# Fitting a minibinder to the strand edge of an AAA family ATPase

An exposed β-strand offers hydrogen bonds to any backbone that can line up beside it, but the partner's side chains must then live with whatever surrounds that strand. On this target, an AAA family ATPase from Eubacteriales, the surroundings are helices that mix acidic, polar and hydrophobic groups. The chemical problem for an 82-residue minibinder is to suit them all from a single pose.

Every structure and binding outcome here is predicted by computation, and none is measured.

Target sequence: MKKLNLIIADYDEEYLNSLYLYISSEYKAAFEINCFSNEELLLDGLKEIRNKDNLVLVIDERMYDKSIENMGISTIILLVDYDIDENDIKFIHKYKDIEFFKDKVIRAYSENNPENTTNLQSNNAETTIIPIYSPVGGSGKSTIAAAISVALSQQGKEVFYLNLEDIQSTDLYFNGENNKNLSDVIFEVKDRAENFASKLVSSINVDKNTNVSYLNPTESIFDIEDMTEEDAKWLVEGICSVKKYNYIVIDMSSKYNSLYNMILKSDLTRNIICPIISDNTSLIKLEKYVSNISYRDQRTIEKYYFLYNINNEKYQLEGLNSEYNVNFNTIIPENDQLRKLSGQDVINSDFIRYYMNKIIQELEL

Starting binder: MRFVLEDGRWRLEPDDERDVPKFRLYQRGRYIIVRILEPVPEELIREAGRALRRLKGYNYELRAPDGRILAMRLRDPDEERR

Predicted starting complex, target first:
Amino acid sequence: MKKLNLIIADYDEEYLNSLYLYISSEYKAAFEINCFSNEELLLDGLKEIRNKDNLVLVIDERMYDKSIENMGISTIILLVDYDIDENDIKFIHKYKDIEFFKDKVIRAYSENNPENTTNLQSNNAETTIIPIYSPVGGSGKSTIAAAISVALSQQGKEVFYLNLEDIQSTDLYFNGENNKNLSDVIFEVKDRAENFASKLVSSINVDKNTNVSYLNPTESIFDIEDMTEEDAKWLVEGICSVKKYNYIVIDMSSKYNSLYNMILKSDLTRNIICPIISDNTSLIKLEKYVSNISYRDQRTIEKYYFLYNINNEKYQLEGLNSEYNVNFNTIIPENDQLRKLSGQDVINSDFIRYYMNKIIQELEL
Amino acid sequence: MRFVLEDGRWRLEPDDERDVPKFRLYQRGRYIIVRILEPVPEELIREAGRALRRLKGYNYELRAPDGRILAMRLRDPDEERR
Repeated sequence: MKKLNLIIADYDEEYLNSLYLYISSEYKAAFEINCFSNEELLLDGLKEIRNKDNLVLVIDERMYDKSIENMGISTIILLVDYDIDENDIKFIHKYKDIEFFKDKVIRAYSENNPENTTNLQSNNAETTIIPIYSPVGGSGKSTIAAAISVALSQQGKEVFYLNLEDIQSTDLYFNGENNKNLSDVIFEVKDRAENFASKLVSSINVDKNTNVSYLNPTESIFDIEDMTEEDAKWLVEGICSVKKYNYIVIDMSSKYNSLYNMILKSDLTRNIICPIISDNTSLIKLEKYVSNISYRDQRTIEKYYFLYNINNEKYQLEGLNSEYNVNFNTIIPENDQLRKLSGQDVINSDFIRYYMNKIIQELEL
Repeated sequence: MRFVLEDGRWRLEPDDERDVPKFRLYQRGRYIIVRILEPVPEELIREAGRALRRLKGYNYELRAPDGRILAMRLRDPDEERR
């Protein structure tokens, strides 16, 4: 997918920072973004661009001059702080148009480059993937995956829960009337079935209490192991095609395998929830994992939201972030009352719901 | 001026060794912040900007001594590593 190369220039660095924060979530979908508050850095950056076909320059009117005009940039938009005709594609109001910034940039580019159909970067109904992944077992991962699915659904979102573990506990959390399962679906994926969408719909369950969509567990422990990256892509695209889901929550295997690449590196994946239980072995393994992945796959590790799940108060968090070189975003304290509850009762508890809602708010889901 | 990987950490290396203490580098994953710690000639700022733009696969901020952002980049780092 071809992204626009967006350059934003303004002497007002506070404005640039505010605009950057507002549109930072869009850089994967629509824009490659470079901002400049210094004219010489801007000119150097512009001179280094060889292919200007996808370039859009958004520049404060007071910073725009003859040297920039002479560079032959086809799409230039002026930032102004006075009233403008909102249909004039040459201008963006710095303060009144910020929520429409993306759409105005795309419109201006399209009108100046009509033979380049915009890649329709505005997929406002596009599904977001939320993987629940931990490099260590026993982290509470399956409980968190089910719980956040329920919490999102209770906020009015359309949610699909997908379990990609070899041995699956889906039926501890969700109940439905359909007897078909994920193995039936994987068979149709492997066959590249002509009417896959219809066969997928016939296999999907919806939990009546939570309205979460899901598939019953696999019949064989080898079904997930035998999936290729292409198989997983086919499956996820199929899920997106049969209904407008807001989220696909994926309960991931702890293995670093081909599914890791398809799911964790996907442009649809903005955040990865990484639960860890409170014991010393898990913390050491997490630190080693983060250190190794940071060197080899820095983009993916930046998506991680670390969740510390206290199951033993001996391993309190105090001092932990500095000792293990990992910053936990949220800590779930120990709750002995939950140990006696079934999986469905745990994920529906006020205690777990509070923490799932906290995560949802912090991730702006 | 160039980036050098030393003991698992990036370091900015100006051509003139006397300029080394004029910069502070902070790195969080694939995000690099270079802060200029004292006033320097414009050409040195441009050299730092050029080095940052050439560092494939990273997002960056270049900051003036007062903390003001002079330049920054937000892009998908995986597009540069392939």

At the start, the binder's strand 6 pairs with the target's backbone at Ile33, Cys35 and Ser37. The binder's helix 2 lies against the target helix bearing Glu40, Leu41, Asp44 and Glu48. Each mutant is made from, and compared with, the best design so far, called the parent.

## The paired strand and the acidic helix

Problem: R30L/R73H replaces one binder arginine in a loop and another on strand 6. What happens to predicted affinity?

Solution: With R30L/R73H it falls sharply, and the parent stays. In the parent, binder Arg73 rests against target Asn34, while binder Arg30 has no lasting contact. The mutant cannot be placed on the target with confidence, so there are no new contacts to inspect, and neither swap can be blamed alone.

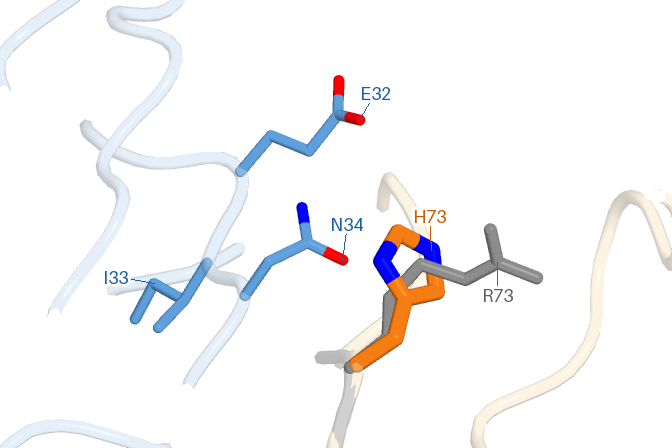
R73H is laid onto the parent's pose beside target Glu32, Ile33 and Asn34, with the old side chain gray, the new one orange and target residues blue. Here and below, any dashes link polar atoms that lie close in one sampled model; the description keeps to bonds found in a majority of the models.

Problem: R46G removes a side chain from the binder's helix 2. How does the mutant fare?

Solution: R46G weakens the modelled interaction and is dropped. Binder Arg46 lies against target Glu40 and forms salt bridges with Glu40 and Asp44, whereas glycine only grazes target Leu41 and Asp44. Binder Arg50 picks up a salt bridge to Asp44, apparently without making up the loss. Glycine's flexibility may also loosen the helix.

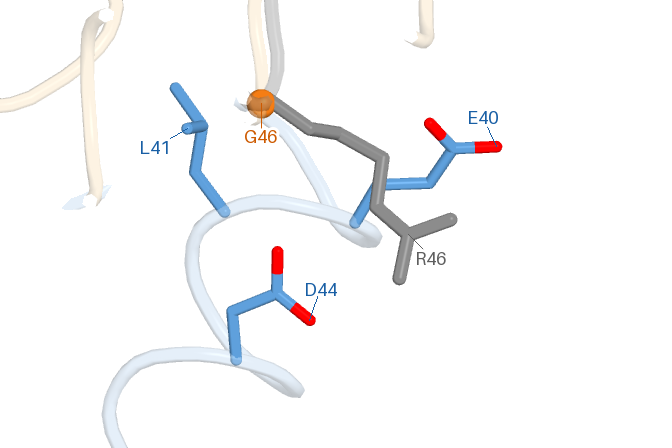
R46G is shown with target Glu40, Leu41 and Asp44.

Problem: M72R puts a charge in the middle of strand 6. Is binding more or less likely?

Solution: The M72R mutant is more likely to bind, by the model, and becomes the parent. Like methionine, arginine leans on target Tyr20 and keeps the backbone pairing with target Cys35, but it also hydrogen-bonds to target Asn17. Its long stem probably stands in for methionine while its tip satisfies a polar neighbor. Elsewhere, binder Leu62 meets target Leu41, and binder Arg53 loses its packing against target Glu48.

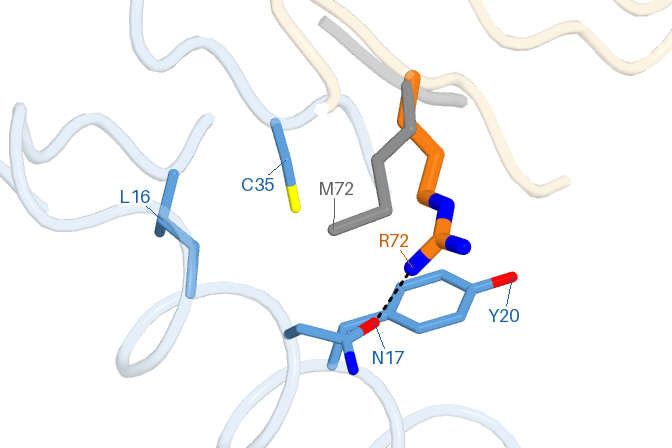
M72R is shown with target Leu16, Asn17, Tyr20 and Cys35.

## The flanking turn and the face of helix 2

Problem: R28F places an aromatic ring on the binder's strand 3. What follows?

Solution: Predicted affinity falls steeply with R28F, so the swap is discarded. Binder Arg28 has no stable target partner in this parent, yet the mutant finds no reliable pose. The contacts do not explain the result.

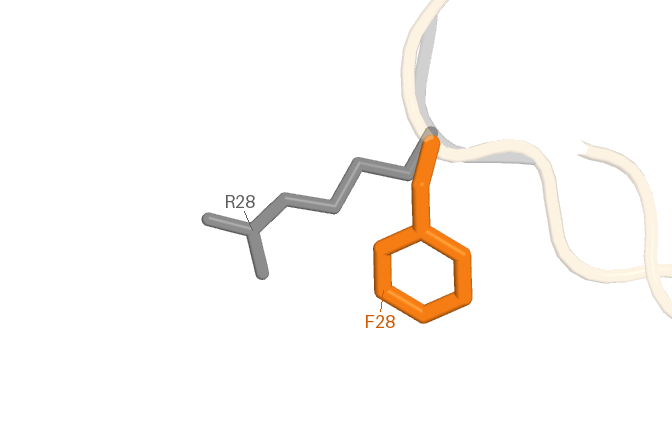
R28F is laid onto the parent's pose, with no target residue near enough to draw.

Problem: G49L adds a branched hydrophobic side chain to helix 2. How does the interaction respond?

Solution: G49L makes the modelled interaction far weaker, and the parent stands. Binder Gly49 just brushes target Leu41, and with leucine there the complex is no longer confidently predicted. The two helices may sit too close at this point to admit so large a side chain.

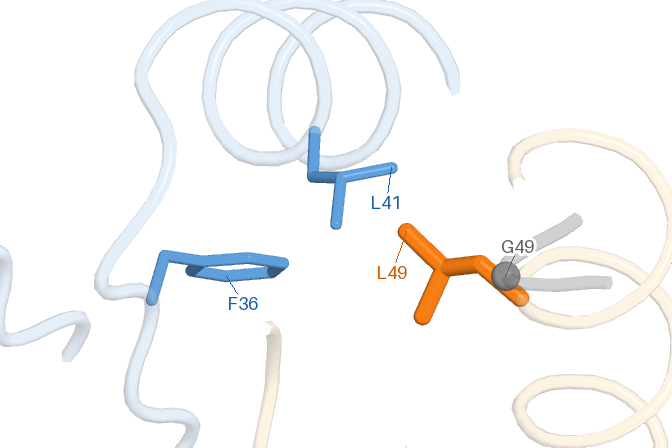
G49L is shown with target Phe36 and Leu41.

Problem: D7N/G29R makes two binder loops more positive. Which way does the prediction move?

Solution: D7N/G29R lowers predicted affinity and is not kept. Binder position 7 has no regular contact before or after. Unlike glycine, binder Arg29 reaches the target, hydrogen-bonding to Asn271 but coming near the like charge of Arg270. The pose shifts, binder Arg53 again packs against target Glu48, and binder Glu42 loses its hydrogen bond to target Asn38. Repulsion may contribute, though the paired swaps leave the cause open.

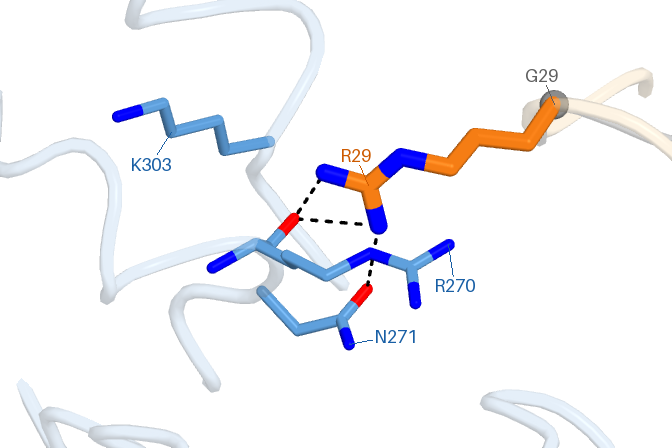
G29R is shown with target Arg270, Asn271 and Lys303, with the parent laid onto the new pose.

## The ends of helix 2 and strand 6

Problem: E42M/L74F removes an acid from helix 2 and enlarges a hydrophobic residue on strand 6. What is the effect?

Solution: Predicted affinity rises, and E42M/L74F is carried forward. Binder Met42 gives up the hydrogen bond to target Asn38 and lies against target Glu40 and Leu41, so two acids no longer sit together. Binder Phe74 keeps the backbone pairing with target Ile33 and the packing against Tyr20 and Ser24, and now presses on target Lys28 and Ile33 instead of Tyr27.

Binder Arg46, Leu62 and Leu70 lose some packing. Relief of repulsion, a better-filled hollow or both could outweigh that cost.

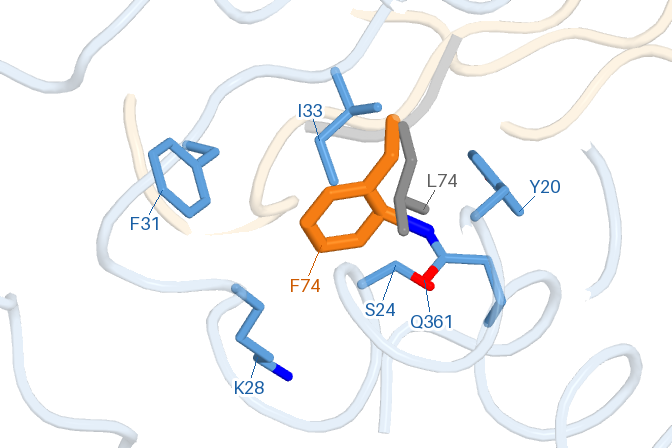
L74F is shown among target Tyr20, Ser24, Lys28, Phe31 and Ile33, with the parent laid onto the new pose.

## Strand 3 and its turn

Problem: R28F/G29R moves an arginine one step into the loop and leaves phenylalanine behind. How does it compare with the new parent?

Solution: R28F/G29R is less likely to bind, by the model, and is set aside. Neither position holds a steady contact in either design. The visible change is on strand 6, where binder Arg72 stops packing against target Cys35, which suggests an indirect effect.

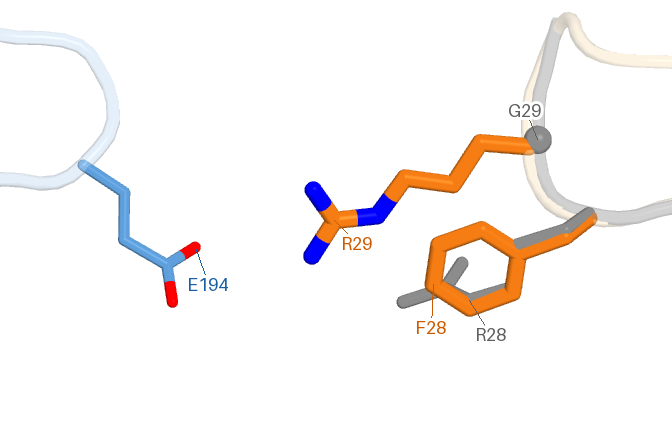
R28F/G29R is shown with target Glu194, with the parent laid onto the new pose.

Problem: What does the loop swap G29R do alone?

Solution: G29R leaves predicted affinity about the same, and the parent is retained. Neither glycine nor arginine engages the target consistently here. This points to R28F as the likely burden in the preceding pair.

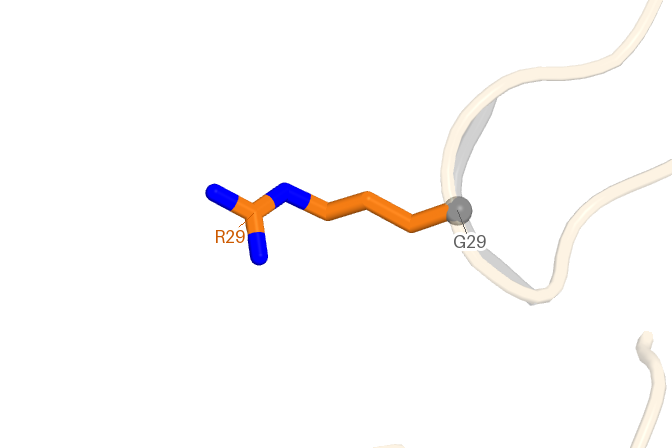
G29R is shown with the parent laid onto the new pose and no target residue in drawing range.

Problem: And what does R28F do alone on this parent?

Solution: With R28F the modelled interaction gets much weaker, so binder Arg28 stays. Neither side chain has a settled target contact, but the pose moves and binder Arg72 again loses its packing against target Cys35. The loss is milder when G29R is present, so a neighboring arginine may partly replace whatever Arg28 supplies.

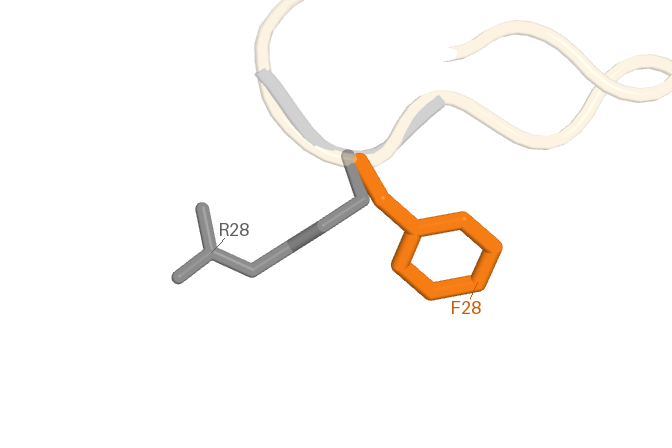
R28F is shown with the parent laid onto the new pose and no target residue close enough to draw.

## Strand 6 and its surroundings

Problem: R28W/R53K/D76Q/E79W alters strand 3, helix 2, the loop after strand 6 and helix 3. What is the combined result?

Solution: This mutant is far less likely to bind, by the model, and none of its swaps is kept. In the parent, binder Arg53 lies over target Asp44 and Gly45 and forms a salt bridge with Glu48. Binder Asp76 and Glu79 only skim target Lys3, with Asp76 also near target Lys28. No dependable pose emerges for the mutant. An aromatic residue at binder position 28 is suspect after R28F, but any of the four swaps could contribute.

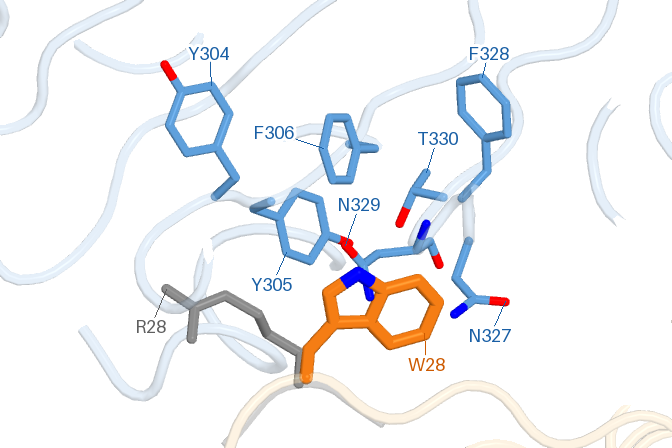
R28W is laid onto the parent's pose near target Tyr304, Tyr305, Phe306, Asn327 and Phe328.

Problem: E61T/L70A shortens side chains on strands 5 and 6. How does the model respond?

Solution: E61T/L70A brings a large fall in predicted affinity and is rejected. Binder Glu61 has no persistent contact, binder Leu70 pairs through its backbone with target Ser37, and the mutant's placement is uncertain. Alanine could make the same backbone bond, so the cause may lie in how these side chains support the binder's own sheet.

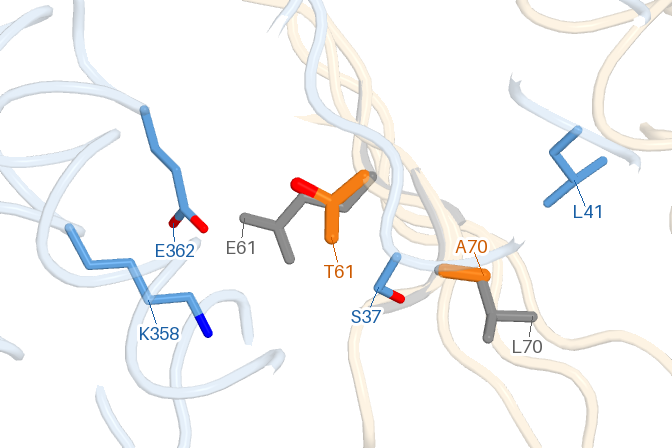
E61T/L70A is laid onto the parent's pose with target Ser37, Leu41, Lys358 and Glu362.

Problem: R18K/I33V/F74P/P77L makes conservative swaps in helix 1 and strand 4, adds a proline to strand 6 and removes one from helix 3. What happens?

Solution: The modelled interaction becomes far weaker, leaving the parent in place. Binder Pro74 still touches target Tyr20 and Ile33 and makes a backbone hydrogen bond to Lys28, but the backbone pairing with Ile33 is gone. Proline has no amide hydrogen to donate, which plausibly frays the paired strand.

Binder Leu77 grazes target Leu21 and Ser24, while binder positions 18 and 33 remain unengaged. In the shifted pose, binder Arg53 and Leu70 gain contacts, but Arg72 loses its packing against target Tyr20, as does binder Arg75 against target Glu32. F74P is the likeliest cause, though it is not isolated.

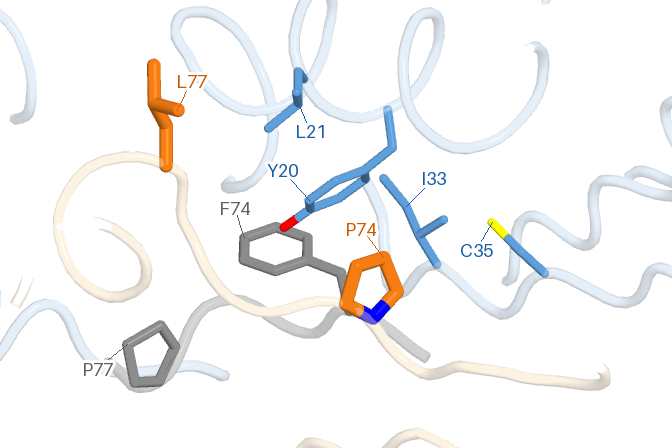
F74P/P77L is shown with target Tyr20, Leu21, Ile33 and Cys35, with the parent laid onto the new pose.

Problem: Q27Y/F74E adds a ring to strand 3 and exchanges one for an acid on strand 6. Where does predicted affinity go?

Solution: It falls a long way, and Q27Y/F74E is dropped. Binder position 27 stays without a stable partner. Binder Glu74 keeps the backbone pairing with target Ile33 and both touches and hydrogen-bonds to Tyr20, but loses the ring's packing against target Ser24, Lys28 and Ile33. The pose shifts, and binder Leu62 regains target Leu41. A new hydrogen bond seems a poor trade for hydrophobic bulk here, although Q27Y may share the blame.

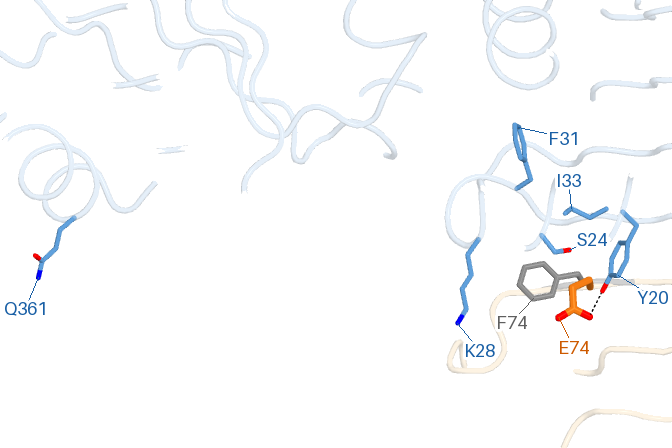
F74E is shown among target Tyr20, Ser24, Lys28, Phe31 and Ile33.

## Across the loops, helix 2 and the paired strand

Problem: G29R/Y31K/R53M/R68K changes two loops, strand 4 and helix 2. How does this mutant fare?

Solution: The modelled interaction gets stronger, and all four swaps enter the parent. Binder Met53 gives up the salt bridge to target Glu48 but spreads across target Phe36, Leu41, Asp44, Gly45 and Glu48, suggesting that a flexible nonpolar chain suits the hydrophobic patch beside those acids. Binder Arg29 now hydrogen-bonds to the backbone of target Arg270 and lies against Arg270, Glu302 and Lys303.

Binder Lys31 loses tyrosine's faint touch on target Tyr20, and binder Lys68 keeps the contact with target Glu13. Along helix 2, Arg46, Arg50 and Arg54 gain packing on the target's acids, while binder Met42 and Ile45 leave target Leu41. No single swap can take the credit.

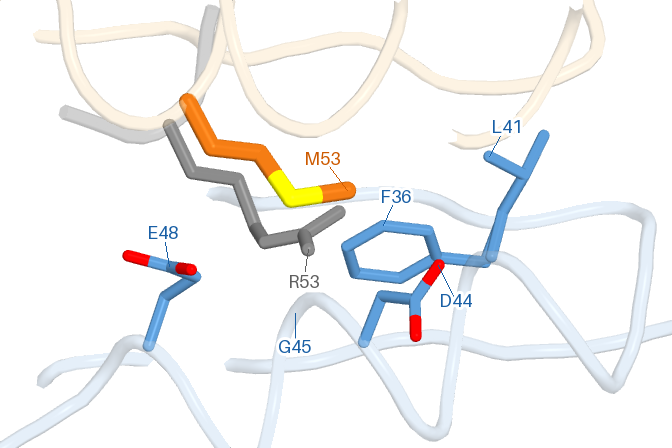
R53M is shown with target Phe36, Leu41, Asp44, Gly45 and Glu48.

Problem: R72M restores the original methionine on strand 6. What does it do in this setting?

Solution: Predicted affinity falls sharply with R72M, so arginine stays. Binder Met72 keeps the backbone pairing with target Cys35 and nestles against Leu16, Tyr20 and Cys35, but the hydrogen bond to target Asn17 disappears.

The pose shifts, and target Leu41 meets binder Met42 and Ile45 instead of Met53. Binder Arg28 loses a hydrogen bond that it makes to target Asn271 in this parent, and binder Arg29 stops packing against target Arg270. Together with M72R, this suggests that arginine's polar tip helps position the whole binder.

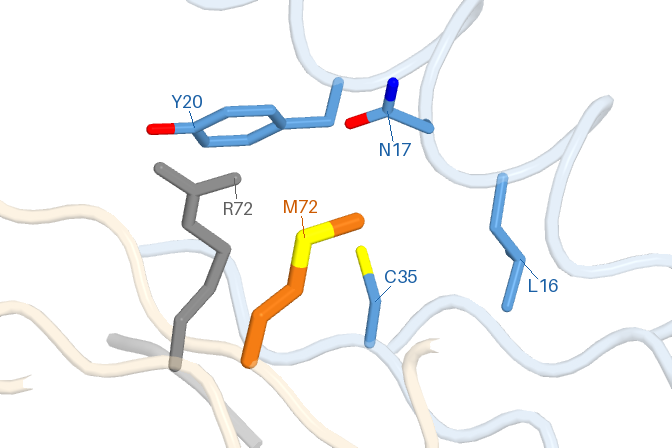
R72M is shown with target Leu16, Asn17, Tyr20 and Cys35.

## The whole interface

The best design carries G29R/Y31K/E42M/R53M/R68K/M72R/L74F. Its predicted affinity is far above that of the start, and its interface is modelled with confidence.

Final binder: MRFVLEDGRWRLEPDDERDVPKFRLYQRRRKIIVRILEPVPMELIREAGRALMRLKGYNYELRAPDGKILARRFRDPDEERR

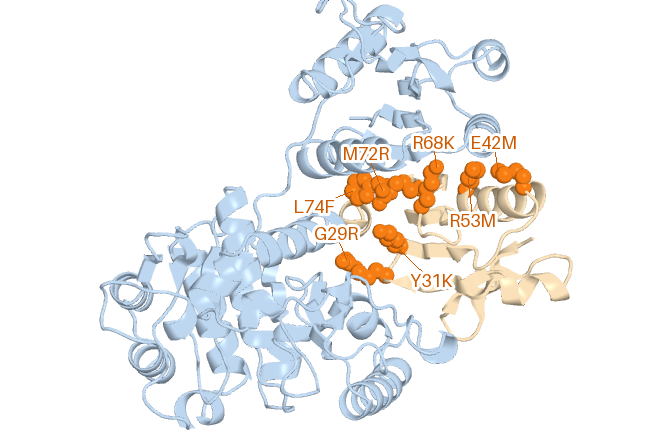
The final complex has the target in pale blue and the binder in pale orange, with side chains that differ from the start as orange spheres.

The predictions favor a binder whose residues 70, 72 and 74 pair through their backbones with target Ser37, Cys35 and Ile33. The best-supported side chain is binder Arg72, tested in both directions, which combines packing against target Tyr20 with a hydrogen bond to Asn17. Binder position 74 appears to need a large hydrophobic residue such as phenylalanine.

On binder helix 2, they favor arginines at 46, 50 and 54 facing the target's acids, with glycine rather than leucine at 49. Methionines at 42 and 53 fit, though each arrives with other swaps. On the binder's flank, Arg28 is worth preserving: it ultimately hydrogen-bonds to target Asn271 and the backbones of Lys303 and Tyr304.

The predictions disfavor an aromatic residue at binder position 28, glycine at 46 and methionine at 72. On the less direct evidence of combined swaps, they also argue against proline or an acid at 74, alanine at 70 and histidine at 73.